# Fitting an antibody to a parvulin-type isomerase

How does one antibody meet a surface that mixes oily side chains, charges of both signs and exposed backbone? Burying a nonpolar group is usually favorable, but a polar group that gives up its water needs a partner in return. That is the problem at this site on the PpiC domain of a probable parvulin-type peptidyl-prolyl cis-trans isomerase from Bordetella pertussis.

Target sequence: KMEYKVRHILVEDEKTANDLLAQVKSNKNKFDDLAKKNSKDPGSAERGGDLGWAPATNYVQPFAEAVTKLKKGQLVDKPVQTQFGWHVIQVDD

Starting antibody Fv: VH: EVTLKESGPALVKPTQTLTLTCTFSGFSLTEFLVAVGWIRQPPGKALEWLANIQLNGGKDYNPSLKNRLTISKDTSKNQVVLTMTNMDPVDTATYYCARIILGAMDVWGQGTMVTVSS VL: DIQMTQSPSSLSASVGDRVTITCLASEDIRKHLAWYQQKPGKAPKLLIYAADYLESGVPSRFSGSGSGTDYTLTISSLQPEDFATYYCQQHRRFPWTFGGGTKVEIK

This is the structural model for those sequences.
């Protein structure tokens, strides 16, 4: 089983997600602070969005599909929509 | 249908360790934004959050009780276990487990009354 | 810790009345707030999440509003089954905290 180390920022609307993605693209060191300030996922927000190591099968399908397409250190090109809202996703490893 | 049920002793003596089990059904352990948590309510008083565990293993504790609480899960049994050490009469309360989605407790167990008395 | 100050602590109202309950957070909680109803001897029941979204199966006479530090639960036309204690809860920062409750009684 392949496992991924993933972080994300979850927000209610696409416009906010796009703004946050643009900020992370311009400075990847901002991801941690942006997650703490903006993410509505309380289980990861205080940890800079860190979801830890898990196989992609632990995630809902749109999120899982995005994760499997990313390489180490790679950020999604566009926010990913799930039933929970809009995600900015990065695979750390 | 989502259900949760608390089980454990109704009476505990001061200094003893309380172990409570939450048995749940009707939701998937593959949902990474789903958690199970524990909340207590002393008789006639407000609710107090104790701890939660994400179904992928993340844990959070009320810092006022951090050294006394341990939360764990057994995914094969659909159970979450809370252990609380050094019980005191002020810990007398109804203890609830609940499913948590994005910080809101959307389904609660019926609660179990725990009395701490000599 | 974020303190949730709920008011009033109790109120008496008649069937058909409009009821408002307020919660003040000690700092901005960015709509990370839920409302619960609790009847005597029963577990709390989720009414409103994310400050203003109605939980599935909850009657439309319940509504939530607010932003920042100030939040309100409104019951537009009180029904006999609505006499209960109501709690707000923030989940912006750990520890998650509840308001002290508002008991709604029949007049």
């Amino acid at each position: 089983k392949m496992e991924y180390k993933v972080r994300h920022i979850l927000v209610e609307d696409e416009k906010t997600a796009n703004d946050l993605l643009a900020q992370v693209k311009s400075n990847k060191n901002k991801f941690d602070d942006l997650a703490k300030k903006n993410s509505k996922d309380p289980g990861s927000a205080e940890r800079g969005g860190d979801l830890g190591w898990a196989p992609a099968t632990n995630y809902v399908q749109p999120f899982a599909e995005a994760v499997t397409k990313l390489k180490k250190g790679q950020l999604v090109d566009k926010p990913v929509q799930t039933q929970f809202g809009w995600h900015v996703i990065q695979v750390d490893d | 249908e989502v259900t949760l049920k608390e089980s454990g002793p109704a009476l505990v003596k001061p200094t003893q360790t309380l172990t409570l089990t939450c048995t749940f059904s009707g939701f998937s352990l593959t949902e990474f934004l789903v958690a199970v948590g524990w909340i207590r309510q002393p008789p006639g008083k407000a609710l107090e959050w104790l701890a939660n565990i994400q179904l992928n293993g993340g844990k959070d504790y009320n810092p006022s009780l951090k050294n006394r609480l341990t939360i764990s899960k057994d995914t094969s049994k659909n159970q979450v276990v809370l252990t609380m050490t050094n019980m005191d009469p002020v810990d007398t309360a109804t203890y609830y487990c609940a499913r948590i989605i994005l910080g809101a407790m959307d389904v609660w167990g019926q609660g179990t009354m725990v009395t701490v008395s000599s | 810790d974020i303190q949730m100050t709920q008011s009033p602590s109790s109120l008496s109202a008649s069937v058909g009345d409009r009821v408002t309950i307020t919660c003040l957070a000690s700092e901005d909680i960015r709509k990370h707030l839920a409302w619960y109803q609790q009847k005597p001897g029963k577990a709390p029941k989720l009414l409103i999440y994310a400050a203003d979204y109605l939980e599935s199966g909850v009657p439309s006479r319940f509504s939530g509003s607010g932003s920042g530090t100030d939040y309100t639960l409104t019951i537009s036309s009180l029904q006999p089954e609505d006499f209960a204690t109501y709690y707000c809860q923030q989940h912006r920062r750990f520890p998650w905290t509840f308001g002290g409750g508002t008991k709604v009684e029949i007049k």

Every structure and outcome here is a model's prediction, not a measurement. Antibody residues are marked HC (heavy chain) or LC (light chain), and all others belong to the target. Numbering runs sequentially along each chain.

## Step 1: HC Gly58Phe

HC Gly58, in CDR-H2, has no lasting target contact. Should a phenylalanine here go into the affinity-maturation round?

Result: Yes; it is predicted to boost binding greatly, and it joins the working design. The ring lies against Arg47, Asp50 and Leu51, probably covering surface that glycine cannot reach.

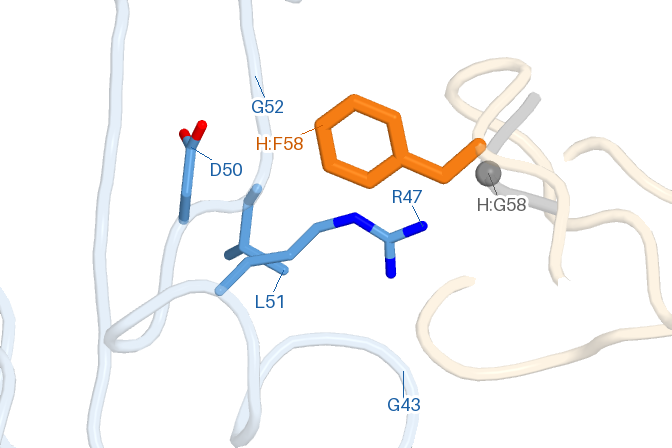
HC Gly58Phe, with the old residue gray, the new one orange and target residues, including Arg47, Asp50 and Leu51, blue. Only one of the repeated predictions is pictured each time, with dashes for its possible hydrogen bonds; some don't hold up in repeat predictions, and the text doesn't count them.

## Step 2: HC Phe32Ile and LC Phe94Ala

HC Phe32, in CDR-H1, nestles among Tyr59, Val60, Phe63, Phe84 and His87. LC Phe94, in CDR-L3, hydrogen-bonds to Glu46 through its backbone. Do these swaps make the antibody less effective?

Result: Yes, far less effective in the model, so both are dropped. Isoleucine meets Leu51, Tyr59, Phe63 and the Asn58 backbone but loses Val60, Phe84 and His87, while alanine holds nothing steadily. Either loss could be responsible.

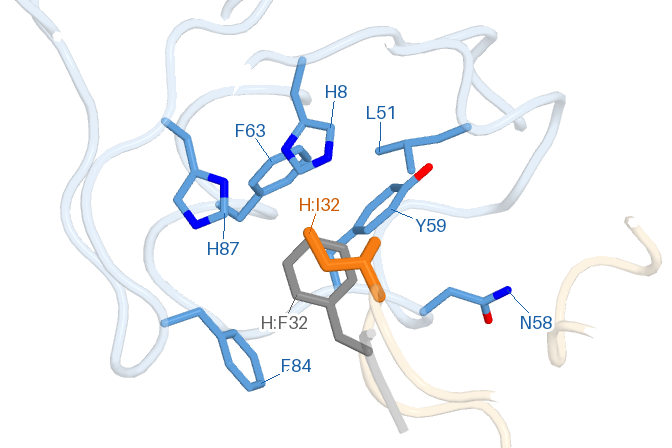
HC Phe32Ile near target Leu51, Tyr59, Phe63 and Phe84.

## Step 3: HC Phe58Tyr

HC Phe58 rests on Arg47, Asp50 and Leu51. In which direction does tyrosine push binding?

Result: Nowhere; predicted binding stays put, and phenylalanine remains. Tyrosine hydrogen-bonds to Asp50 but leaves Leu51. The bond may only repay the cost of displacing water.

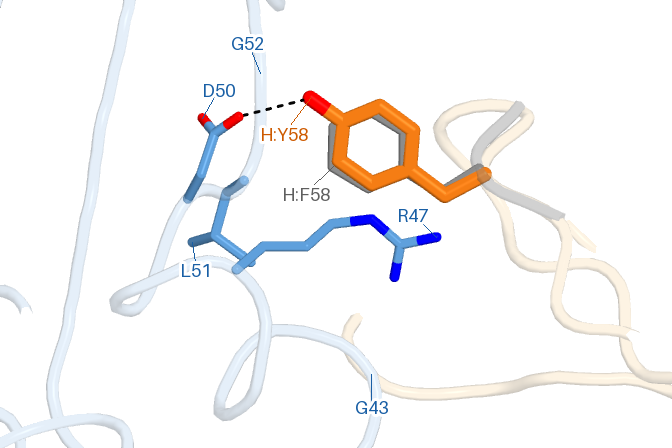
HC Phe58Tyr beside target Arg47, Asp50 and Leu51.

## Step 4: LC His32Asp

LC His32, in CDR-L1, leans against Lys40. Does aspartate compromise binding?

Result: It doesn't; it strengthens predicted binding and is kept. Aspartate forms a salt bridge with Lys40, likely suiting that positive charge better than a mostly neutral histidine. Hydrogen bonds also appear from the LC Arg30 backbone to Lys40 and from LC Arg92 to the Ser39 backbone.

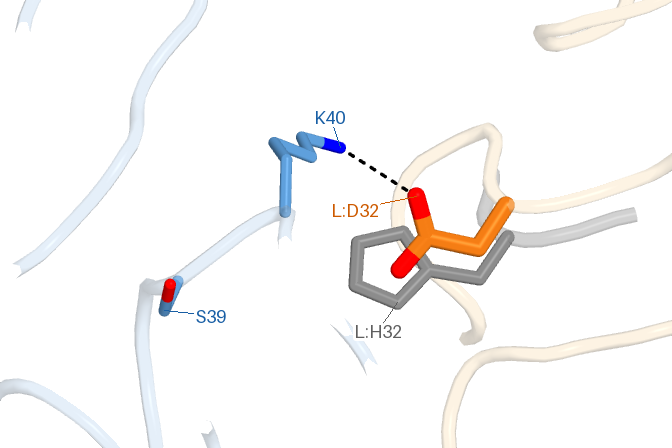
LC His32Asp beside target Ser39 and Lys40.

## Step 5: HC Leu55Ser

HC Leu55, in CDR-H2, contacts Asn58. Would ordering the serine variant give us a better binder?

Result: Yes, a better one by prediction, and it becomes the working design. Serine finds no steady partner, HC Phe58 gains Gly52, and LC Arg92 loses its bond to Ser39. These contacts do not clearly explain the gain.

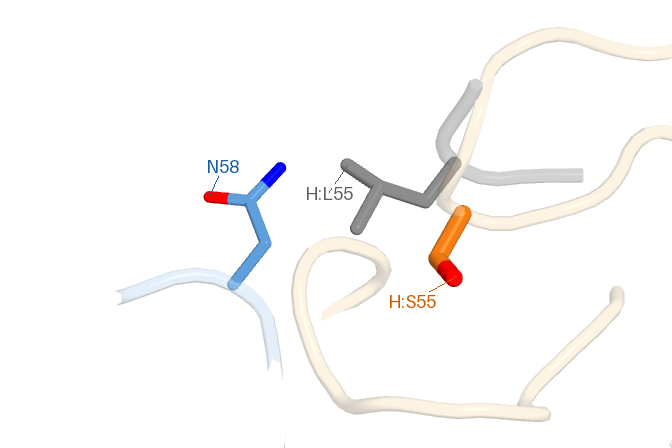
HC Leu55Ser near target Asn58.

## Step 6: HC Ser55Trp and LC Trp96Phe

HC Ser55 has no regular partner, while LC Trp96, in CDR-L3, sits against Pro42. Should this pair of swaps go into the maturation round?

Result: Yes; it seems to boost modelled binding, and both carry forward. HC Trp55 spreads across Leu51, Ala54, Asn58 and Tyr59, while LC Phe96 retains Pro42. HC Phe32 gains a backbone hydrogen bond with Asn58, LC Arg92 regains Ser39, and LC Phe94 trades its Glu46 bond for contact with Pro42. Burying the broad indole plausibly helps, but neither swap is tested alone.

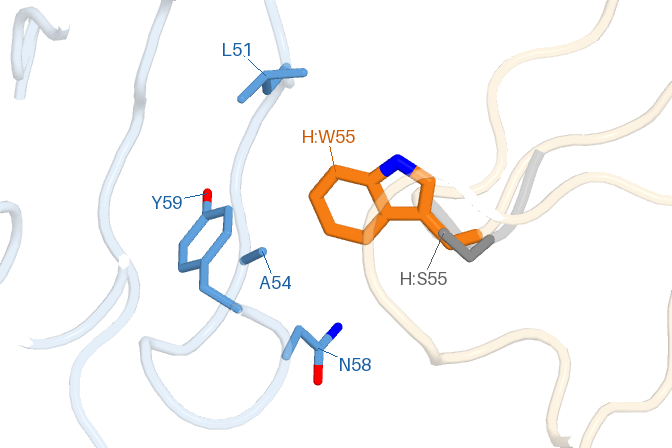
HC Ser55Trp with target Leu51, Ala54, Asn58 and Tyr59.

## Step 7: LC Ala50Arg

LC Ala50, in CDR-L2, only grazes Glu12. Does arginine render the antibody less effective?

Result: No; it is predicted to be about equally effective, so alanine stays. Arginine forms a salt bridge with Glu12 and a hydrogen bond to the Phe84 backbone. Immobilizing a long, hydrated side chain may cancel the benefit.

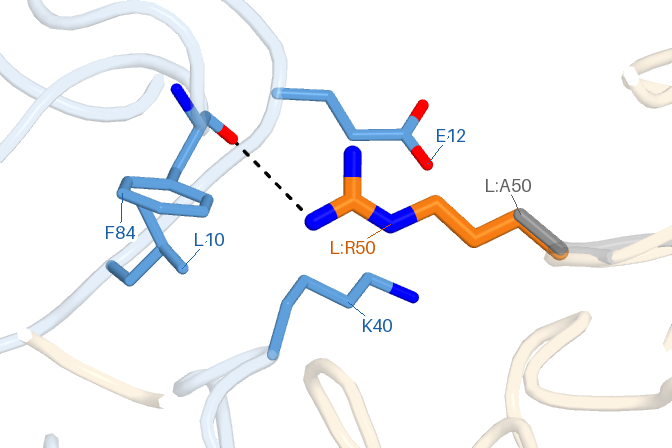
LC Ala50Arg near target Glu12 and Phe84.

## Step 8: HC Lys59Trp and LC Tyr53Arg

HC Lys59, in CDR-H2, bonds to Arg47 through its backbone, and LC Tyr53, in CDR-L2, brushes Glu12. Which way do these swaps push binding?

Result: Neither way in the model, and neither is kept. The backbone bond survives, LC Arg53 pairs with Glu12, and HC Leu33 reaches His8, without evident net benefit.

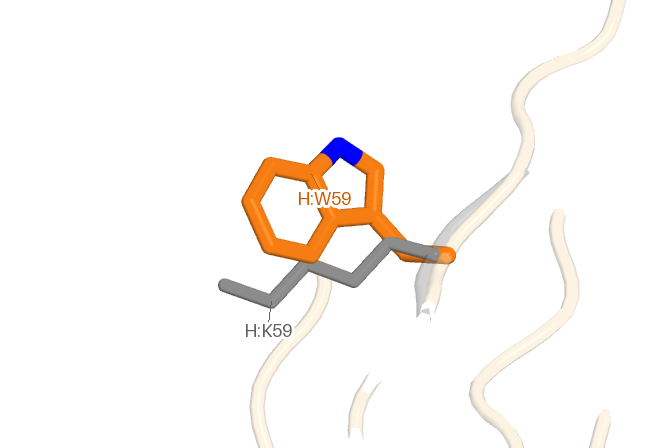
HC Lys59Trp, with no target residue close enough to draw.

## Step 9: HC Thr30Ser and LC Arg93Lys

HC Thr30, in CDR-H1, skims Asn58, as LC Arg93, in CDR-L3, does Glu46. Do these swaps compromise binding?

Result: No, predicted binding is intact, and the working design stands. Serine still skims Asn58, and lysine has no lasting contact. Both positions seem peripheral.

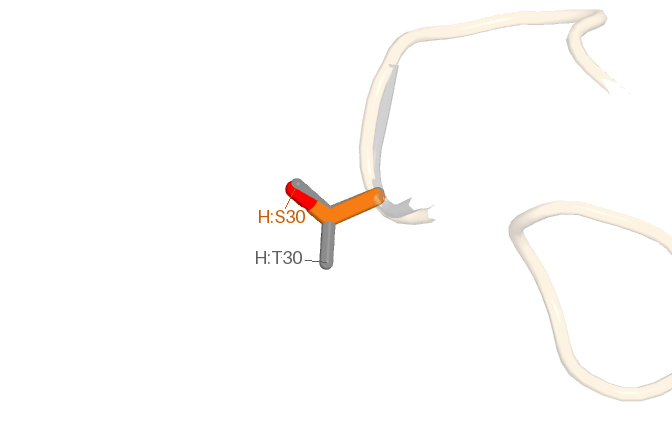
HC Thr30Ser, with no target residue within drawing range.

## Step 10: HC Leu102Val

HC Leu102, in CDR-H3, presses against Leu10, Asp41 and Phe84. Would valine give us a better binder?

Result: No, an equivalent one by prediction; leucine stays. Valine keeps only Phe84, but neighboring HC Ile101 now meets that ring too, perhaps compensating.

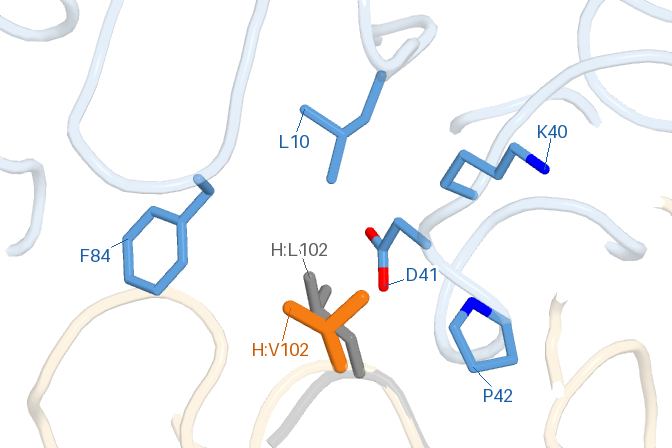
HC Leu102Val near target Leu10, Asp41 and Phe84.

## Step 11: HC Phe32Met

HC Phe32 now touches Leu51, Tyr59, Val60, Phe63, Phe84 and His87, with its backbone bonded to that of Asn58. Should methionine go into the maturation round?

Result: Optional; computed binding seems unaffected, and phenylalanine remains. Methionine loses Leu51 and His87 but keeps the rest, while HC Leu33 gains His8. Its flexible nonpolar chain probably fills much of the same space.

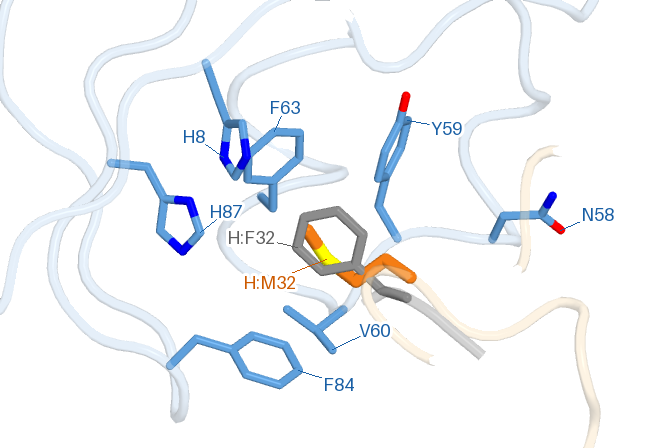
HC Phe32Met among target Tyr59, Val60, Phe63 and Phe84.

## Step 12: LC Arg92Lys

LC Arg92, in CDR-L3, hydrogen-bonds to the backbone of Lys36, Lys37 and Ser39. Does lysine make the antibody less effective?

Result: No; the model finds it about as effective, and arginine stays. Lysine gives up those bonds and merely grazes Pro42. A new bond from LC Arg30 to the Asn38 backbone may partly offset the loss.

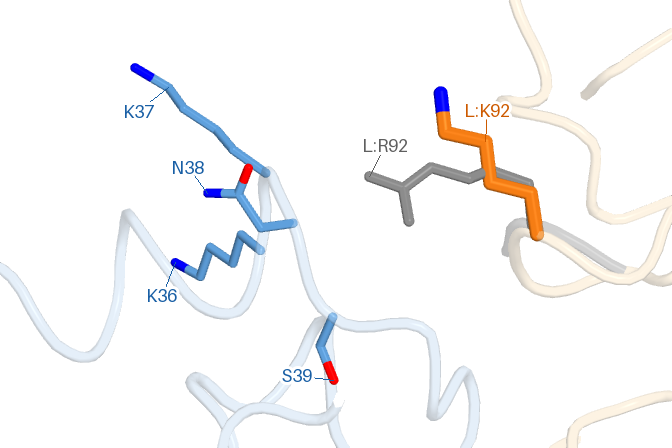
LC Arg92Lys beside target Lys36, Lys37, Asn38 and Ser39.

## Step 13: LC Tyr53Lys and LC His91Tyr

LC Tyr53 lightly contacts Glu12, and LC His91, in CDR-L3, just reaches Pro42. Where do these swaps push binding?

Result: Nowhere, by prediction, so neither is adopted. Lysine forms a salt bridge with Glu12, tyrosine remains at the edge of Pro42, and LC Arg92 loses Ser39. Again, pairing with Glu12 comes without a net gain.

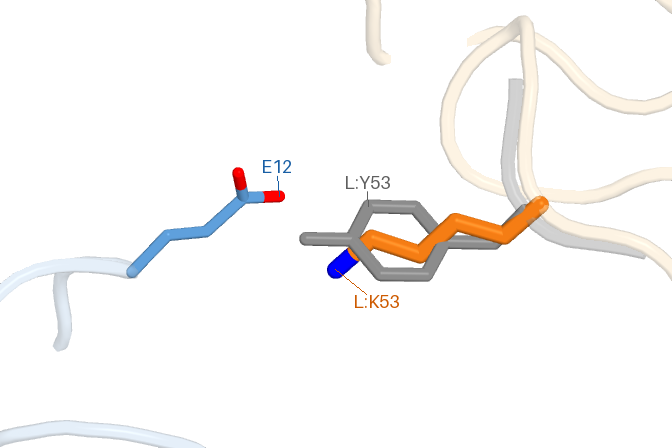
LC Tyr53Lys near target Glu12.

## Step 14: LC Arg30Tyr

LC Arg30, in CDR-L1, bonds to Lys40 through its backbone, with their positive charges close together. Does tyrosine compromise binding?

Result: No, modelled binding is about unchanged, and arginine remains. The backbone bond persists and that charge clash disappears, but LC Arg92 now approaches Lys40 and loses its bonds to Lys36 and Ser39. The repulsion may simply have moved.

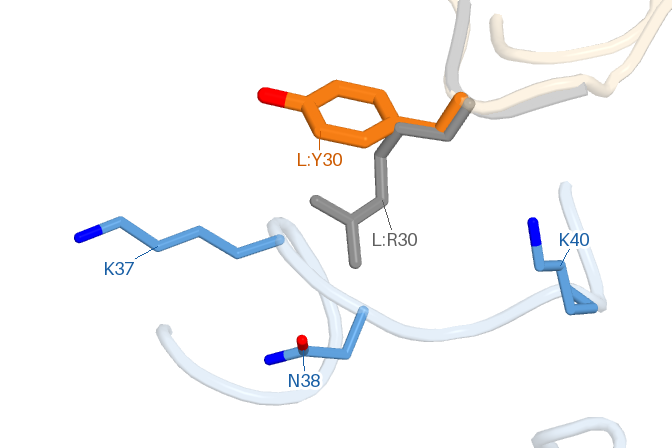
LC Arg30Tyr near target Lys37, Asn38 and Lys40.

## Step 15: HC Phe32Asn

HC Phe32 still occupies the largely nonpolar patch around Tyr59, Val60, Phe63 and Phe84. Would ordering asparagine give us a better binder?

Result: No, a worse one is predicted, and the swap is dropped. Only Tyr59 and the backbone bond to Asn58 remain in contact. A short polar amide probably leaves this patch poorly covered.

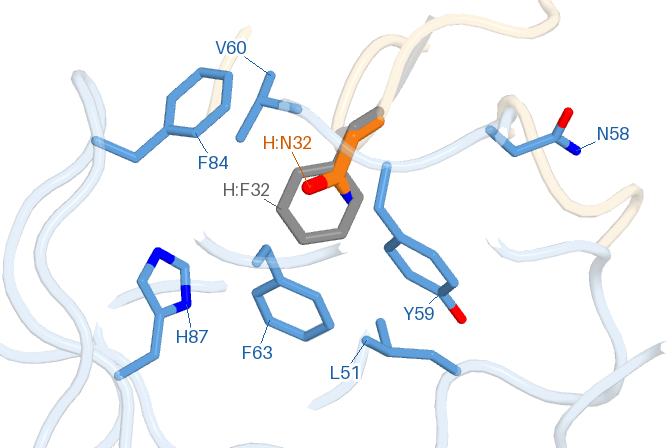
HC Phe32Asn with target Asn58, Tyr59, Phe63 and Phe84.

## Step 16: HC Phe58Tyr

HC Phe58 now covers Gly52 as well as Arg47, Asp50 and Leu51. In this setting, should tyrosine go into the maturation round?

Result: Optional; predicted binding seems unaffected, and phenylalanine stays. Tyrosine keeps these contacts and hydrogen-bonds to Asp50, while HC Leu33 gains His8. As in step 3, the ring appears to matter more than the hydroxyl.

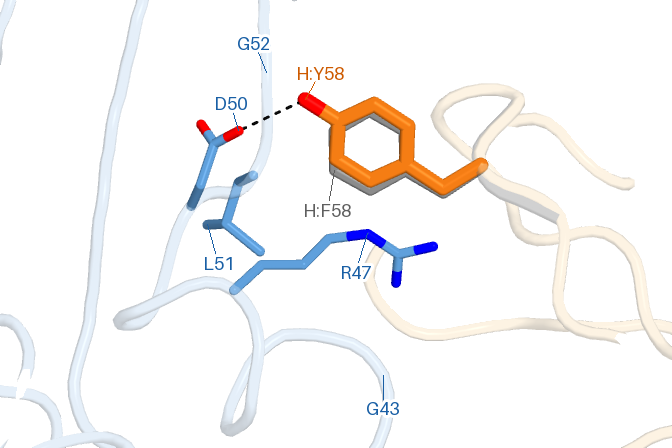
HC Phe58Tyr beside target Arg47, Asp50, Leu51 and Gly52.

## What does this target want?

The best design overall comes from step 6 and is predicted to bind far better than the start. It carries HC Leu55Trp, HC Gly58Phe, LC His32Asp and LC Trp96Phe.

Final sequence: VH: EVTLKESGPALVKPTQTLTLTCTFSGFSLTEFLVAVGWIRQPPGKALEWLANIQWNGFKDYNPSLKNRLTISKDTSKNQVVLTMTNMDPVDTATYYCARIILGAMDVWGQGTMVTVSS VL: DIQMTQSPSSLSASVGDRVTITCLASEDIRKDLAWYQQKPGKAPKLLIYAADYLESGVPSRFSGSGSGTDYTLTISSLQPEDFATYYCQQHRRFPFTFGGGTKVEIK

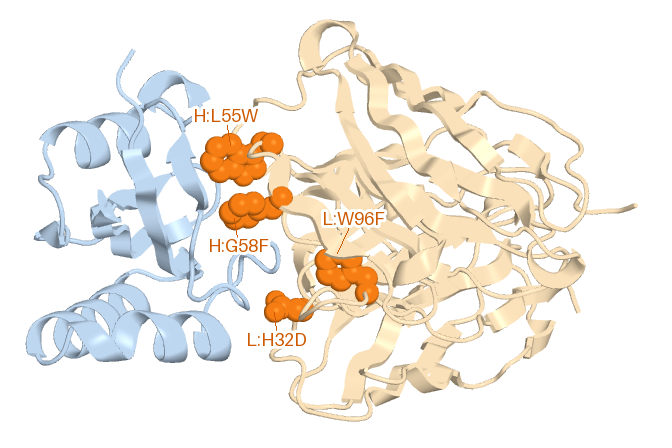
The whole final complex, with the target pale blue, the antibody pale orange and side chains that differ from the start as orange spheres.

The predictions favor broad nonpolar coverage by the heavy chain. HC 32 suits phenylalanine or methionine against Tyr59, Val60, Phe63 and Phe84, and HC 58 suits phenylalanine or tyrosine over Arg47 and Asp50. HC Trp55 is favored together with LC Phe96, though serine also outperforms leucine at HC 55. HC 102 accepts leucine or valine beside Phe84.

Among charged contacts, the predictions favor aspartate at LC 32, facing Lys40. HC Asp60 also pairs with Arg47, although no step tests it. Salt bridges to Glu12 bring no computed advantage, and LC 30 and LC 92 tolerate the replacements tried.

The changes to avoid are a small polar residue at HC 32, the combination of HC Ile32 with LC Ala94, and a return to glycine at HC 58.